# Substitutions in a minibinder against a ricin B lectin domain

The target was a ricin B lectin domain-containing protein from Actinomycetes.

Target sequence: MRSRRSTSLLFAAAVATSAALAVSPPAQAEDAIVKLVSNQSGKCLQPASLNQGAEVIQMTCNGTRAQQWTVKFERRGVHLVNRASQFCMDAFGGATNGTPIIQWVCNDISNENWSFGLGNNLLASLVAGTRSHCIASPGPDDGLPMELRFCDGNLSQLWSRPNG

Starting binder: RKKKKDMTPEEREEDFKELFSDFKEEVEGLLSEYFSILEKNPNMSEESKIKLTEQLFGLISEYLANFIRLVKED

Folding the sequences together gives this model.
């Protein structure tokens, strides 16, 4: 009888060990840190300065924190958070052609909510319709500011997101 | 927005419906884009179709993971 209780304690320890292994809640995946690279120019997105309201420009890729963006999934779309400034990529204005892309304090307003589309599109969801306007590079040169354009699949609107 | 712990059962049901609606809209948008690309490119190679399909499911998986995260409370 006493030896069976010792056997029962060993059995209880095995059960407790199994329960301990099942205790871990699923960890949330860490937010990805990426570069945003134009398929047209091969250049990387960064803010023109670390100030709130600075335009988002393209520059030769240089591996700096200013060219690194944290992809933070939100309730609607994603925030693209600059690692140097901690500001969010923001479409300043409505979802219309020519809307400038800036960085701004991260908020719940839809002009900071981005979607990833097929073909490496970076889509803005700023108004009732989603997937209507895309971040576009206006040319190949360093320092050019980004803007929204109606999504048309042009290379100027295609972006890759390699690890930052 | 209210934390789940501060919601009534009715508020939690409405929150779930909203989260699912947002997820559904993202997936529907991706599917619409996918079929539009196939329609516009009838001569697309099988390799390119496979790559496009892999991108579609990769993005659906990202949005699904986010939906699951938002449904689970912390």

All structures and effects described here were computed, and none was confirmed by experiment.

## Design 1: D22H

Asp22, in the binder's first helix, lay against target Arg76 and formed a salt bridge with it. Replacing it with histidine was expected to enhance affinity, and this design became the current lead. His22 gave up the salt bridge but stayed against Arg76, while binder Leu30 gained contact with target Gly117. A ring may suit this arginine-rich loop better than a short carboxylate.

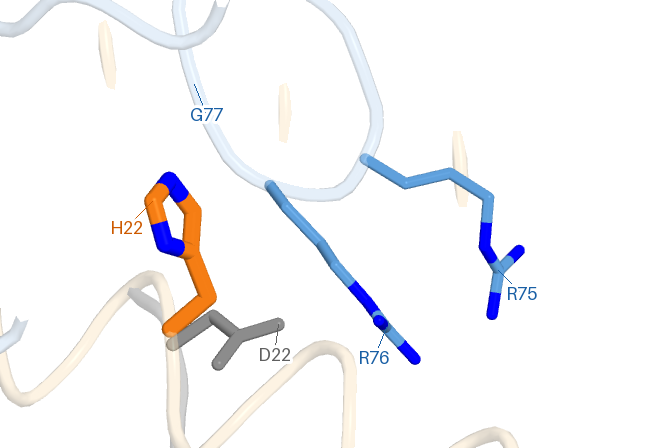
D22H beside target Arg75, Arg76 and Gly77, with the old binder overlaid on the new pose, the old side chain gray, the new one orange and the target's residues blue. The close-ups each come from a single predicted structure, whose polar contacts are dashed; some don't hold up in repeat predictions, and the text doesn't count them.

## Design 2: Q55E

In the second helix, Gln55 touched target Leu118 and hydrogen-bonded to the backbone of Gly119 and Asn120. With glutamate there, predicted binding was essentially unchanged, and the current lead stood. Glu55 kept the Leu118 and Gly119 contacts, so the lost bond to Asn120 apparently mattered little.

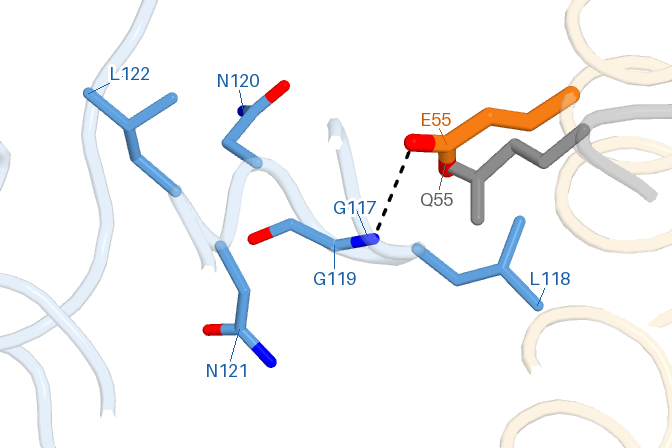
Q55E beside the target stretch from Gly117 to Leu122.

## Design 3: E25Y

Glu25, a first-helix residue with no consistent target contact, was changed to tyrosine. The design was predicted to bind better and became the current lead, carrying both D22H and E25Y. Tyr25 rested against target Arg131 and hydrogen-bonded to the backbone of Gly129 and Thr130. Its long ring and terminal hydroxyl probably put an idle position to use, outweighing the loss of contacts from binder Asn66 to target Glu74 and binder Leu70 to target Arg75.

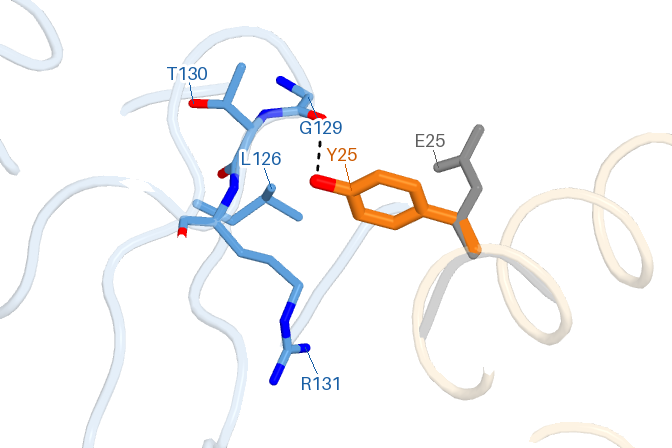
E25Y near target Leu126, Gly129, Thr130 and Arg131, with the old binder overlaid on the new pose.

## Design 4: L56I

Leu56, in the second helix, packed against target Leu118. Its isomer isoleucine left expected affinity about where it was and was not adopted. Ile56 made the same contact, suggesting that either hydrophobic shape served.

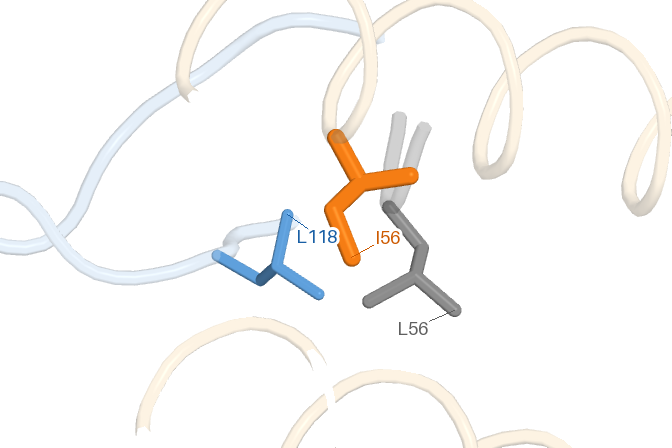
L56I next to target Leu118.

## Design 5: G29D

The first helix's Gly29, which only grazed target Arg131, was replaced by aspartate. By the model, this design was far less likely to bind, and it was dropped. Asp29 found no stable partner and the pose shifted. Binder Glu33 lost its salt bridge to Arg131, and Tyr25 its bond to target Thr130. Despite the complementary charge, aspartate probably crowded a spot where glycine had left room for the arginine.

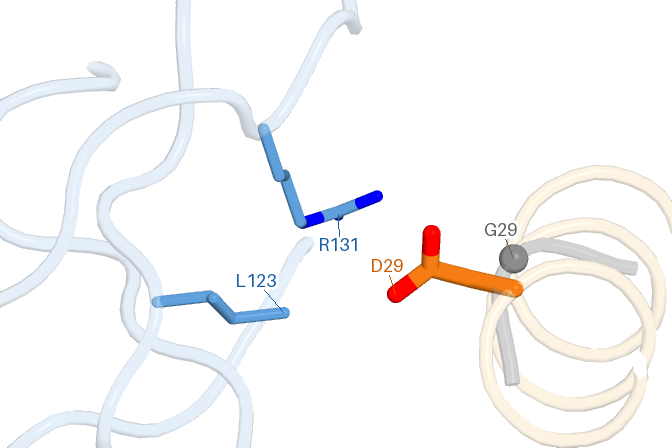
G29D near target Leu123 and Arg131.

## Design 6: L64F

Leu64 sat in the second helix without a lasting target contact. Phenylalanine made no appreciable difference to predicted binding, so leucine stayed. The pose moved, but the larger side chain did not engage the target either.

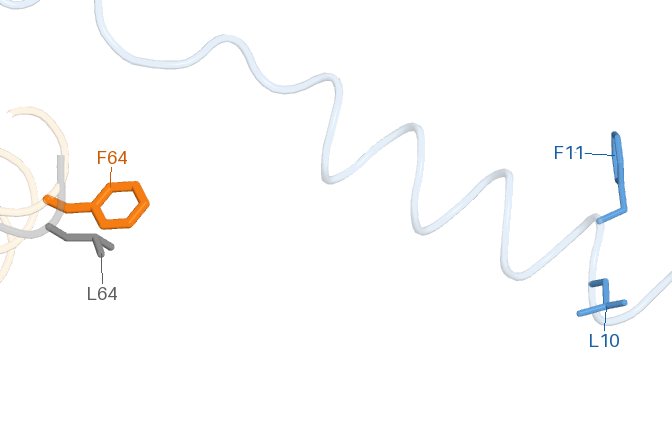
L64F with target Leu10 and Phe11.

## Design 7: H22D

In the current lead, His22 lay against target Arg75 and Arg76 and hydrogen-bonded to the Gly77 backbone. Restoring aspartate, now alongside Tyr25, was expected to reduce affinity sharply, and histidine was kept.

The salt bridge to Arg76 returned, but the position lost Arg75 and Gly77, and the pose shifted. Binder Tyr25, Glu62 and Tyr63 lost polar contacts with target Thr130, Arg161 and Phe116, respectively. Histidine therefore seemed to help seat both helices, which the charge pair alone could not do.

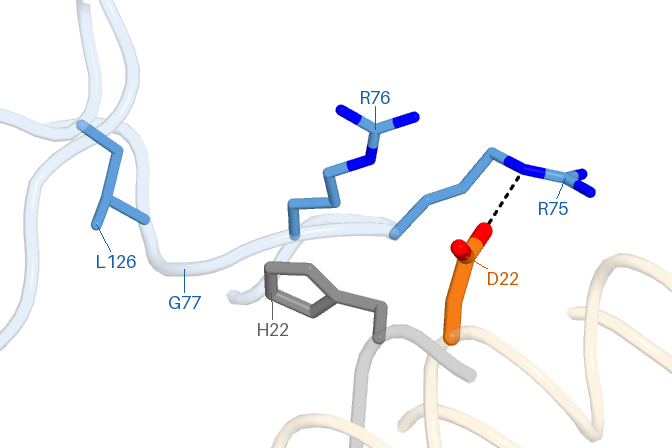
H22D with target Arg75, Arg76, Gly77 and Leu126.

## Design 8: E33Y

Glu33, in the first helix, packed against target Leu118, hydrogen-bonded to its backbone and formed a salt bridge with Arg131. The tyrosine variant was predicted to bind worse and was set aside. Tyr33 retained only the packing, and binder Tyr25 lost its bond to target Thr130. The carboxylate had probably been tying the Leu118 and Arg131 loops to the helix.

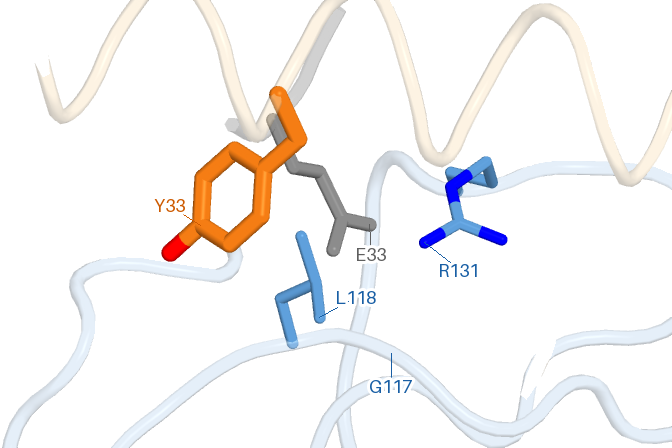
E33Y among target Gly117, Leu118 and Arg131.

## Design 9: L19Q

Leu19, earlier in the same helix, rested on target Arg75. Glutamine made binding less likely, by the model, and was not retained. Gln19 still reached Arg75, but binder His22 no longer did, and binder Leu59 came away from target Leu118. A polar amide may be a poorer partner for the hydrocarbon portion of the arginine side chain.

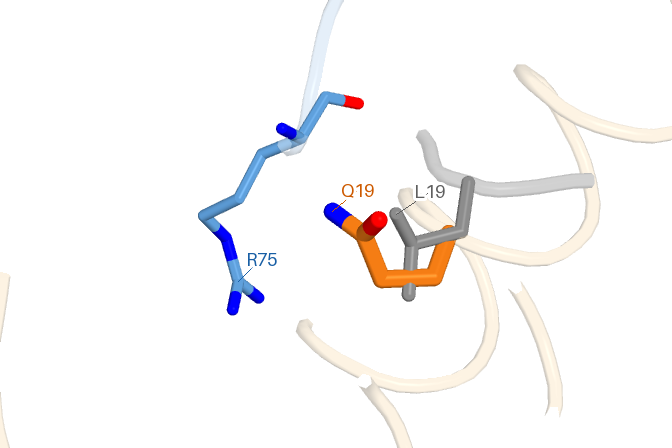
L19Q next to target Arg75.

## Design 10: L64A

Leu64, which had no steady partner on the target, was shortened to alanine. Expected affinity held level, and the current lead remained. Ala64 also made no stable contact, which, together with the phenylalanine result, suggested that size mattered little here.

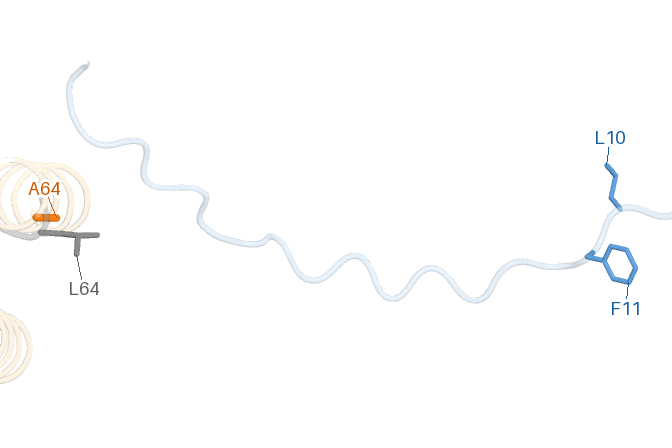
L64A with target Leu10 and Phe11.

## Design 11: L19M

Methionine was next tried in place of Leu19, the binder residue lying on target Arg75. This design was predicted to bind about as well as the current lead and did not replace it. Met19 preserved the contact, and binder His22 added packing against target Gly77. Set beside the glutamine result, this pointed to a preference for nonpolar side chains.

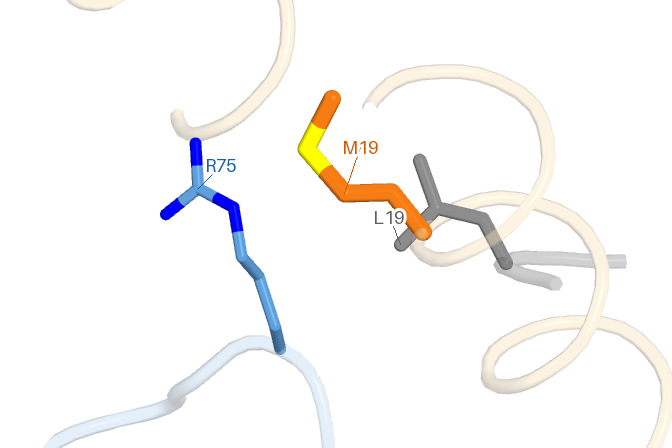
L19M next to target Arg75.

## Design 12: Y63I

From the second helix, Tyr63 packed against target Phe73 and hydrogen-bonded to the Phe116 backbone. Substitution with isoleucine was expected to reduce affinity, so tyrosine stayed. Ile63 made no consistent target contact. Shorter and without a hydroxyl, it probably could not span the gap to either strand.

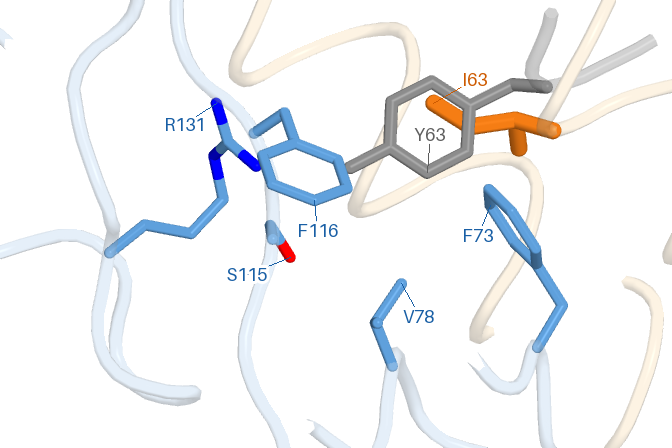
Y63I with target Phe73, Val78, Ser115, Phe116 and Arg131.

## Design 13: E26Q

Glu26, in the first helix, hydrogen-bonded to target Ser115 and formed a salt bridge with Arg131. With the similarly shaped but neutral glutamine, the design was predicted to bind worse and was not carried forward. Gln26 hydrogen-bonded to both residues, while binder Leu59 lost contact with target Leu118. Since the position kept its partners, the missing charge was the likeliest cause.

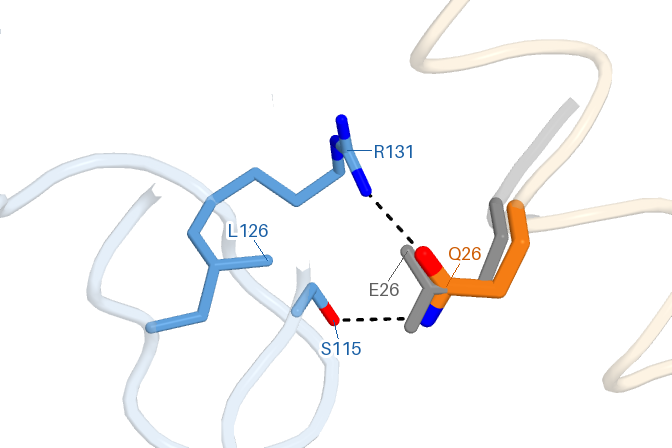
E26Q near target Ser115, Leu126 and Arg131.

## Design 14: E33L

Leucine replaced Glu33, the binder's link to the target's Leu118 backbone and Arg131 side chain. The model rated this design much less likely to bind, and glutamate was kept. Leu33 packed against target Gly117 and Leu118, while binder Leu30 lost Gly117. As with tyrosine, packing seemed unable to make up for the missing hydrogen bond and salt bridge. The contacts did not clearly explain why leucine fared so poorly.

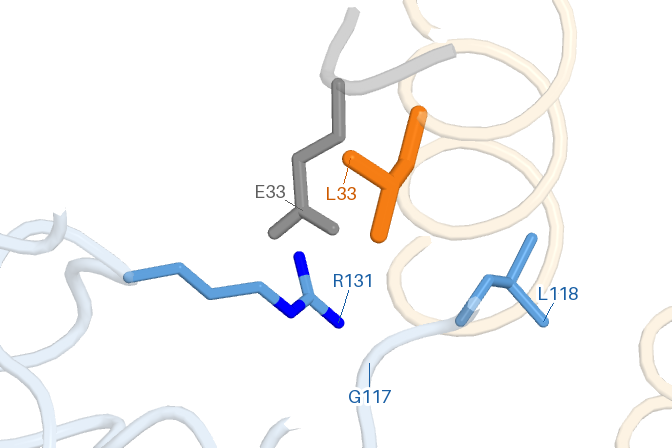
E33L among target Gly117, Leu118 and Arg131.

## Design 15: N66V

Asn66, in the second helix, touched target Phe73. Valine there was expected to reduce affinity and was not adopted. Val66 still met Phe73, although binder Leu59 lost target Leu118. The local contacts offered no clear explanation.

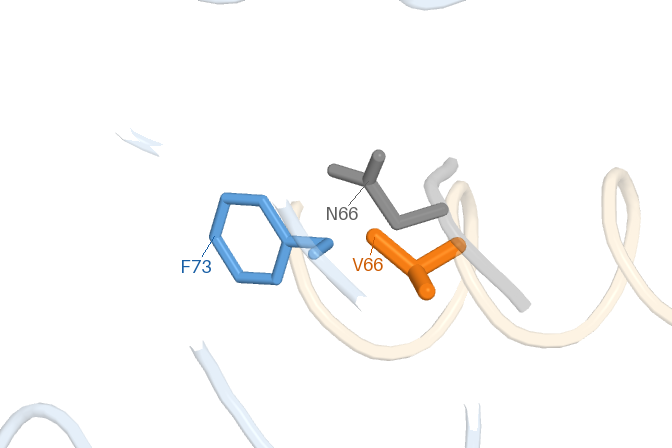
N66V next to target Phe73.

## Design 16: Q55G

Gln55, which in the current lead touched target Leu118 and hydrogen-bonded to the Gly119 backbone, was changed to glycine. Predicted binding stayed much the same, and the current lead was retained. Gly55 only brushed target Leu118, Gly119 and Asn121, and binder Leu56 lost its Leu118 contact. With glutamate also tolerated, the side chain at position 55 appeared dispensable.

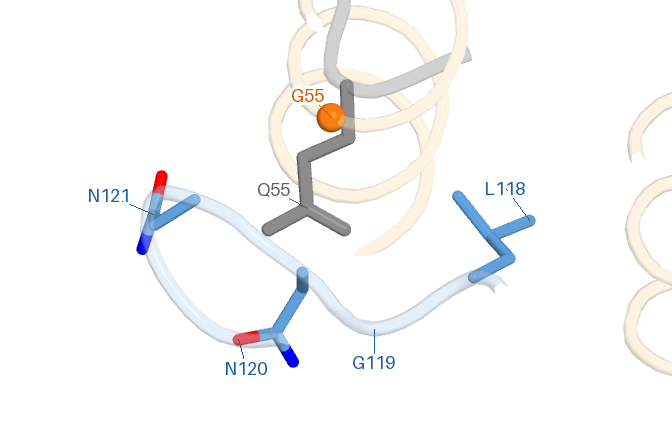
Q55G beside target Leu118, Gly119, Asn120 and Asn121.

## The resulting design

The best design overall was design 3, combining D22H and E25Y. It was predicted to bind far better than the starting binder, and its interface was modelled with confidence.

Final binder: RKKKKDMTPEEREEDFKELFSHFKYEVEGLLSEYFSILEKNPNMSEESKIKLTEQLFGLISEYLANFIRLVKED

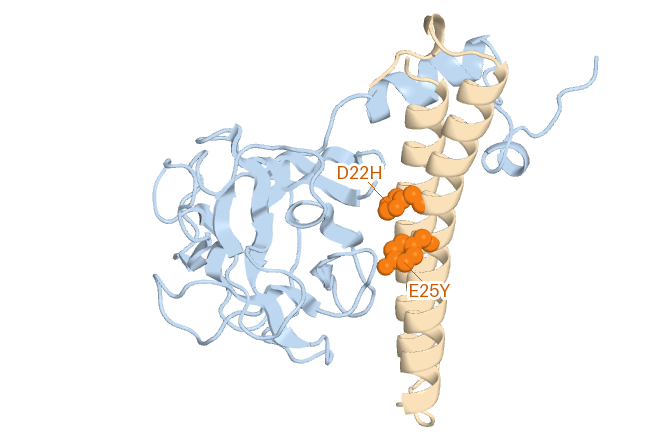
The whole final complex, with the target pale blue, the binder pale orange and the side chains that differ from the start as orange spheres.

## What the predictions favored

Around target Arg131, the predictions favored binder glutamates at 26 and 33, tyrosine at 25 to reach the neighboring backbone, and glycine at 29. Along target Arg75 to Gly77, they favored histidine at 22 and a nonpolar leucine or methionine at 19. At target Phe73 and Phe116, they preferred the reach and hydroxyl of binder Tyr63, and Asn66 over valine.

Binder Tyr34, Ile37, Leu56 and Leu59 formed a hydrophobic patch around target Leu118, though of these only position 56 was varied, and it accepted isoleucine. Positions 55 and 64 tolerated every substitution tried.

The predictions argued against removing the charge at 26 or 33, putting a polar amide at 19, or trading Tyr63 for a short aliphatic residue. They also argued against adding acids merely because an arginine was near, since aspartate at either 22 or 29 was expected to reduce affinity greatly.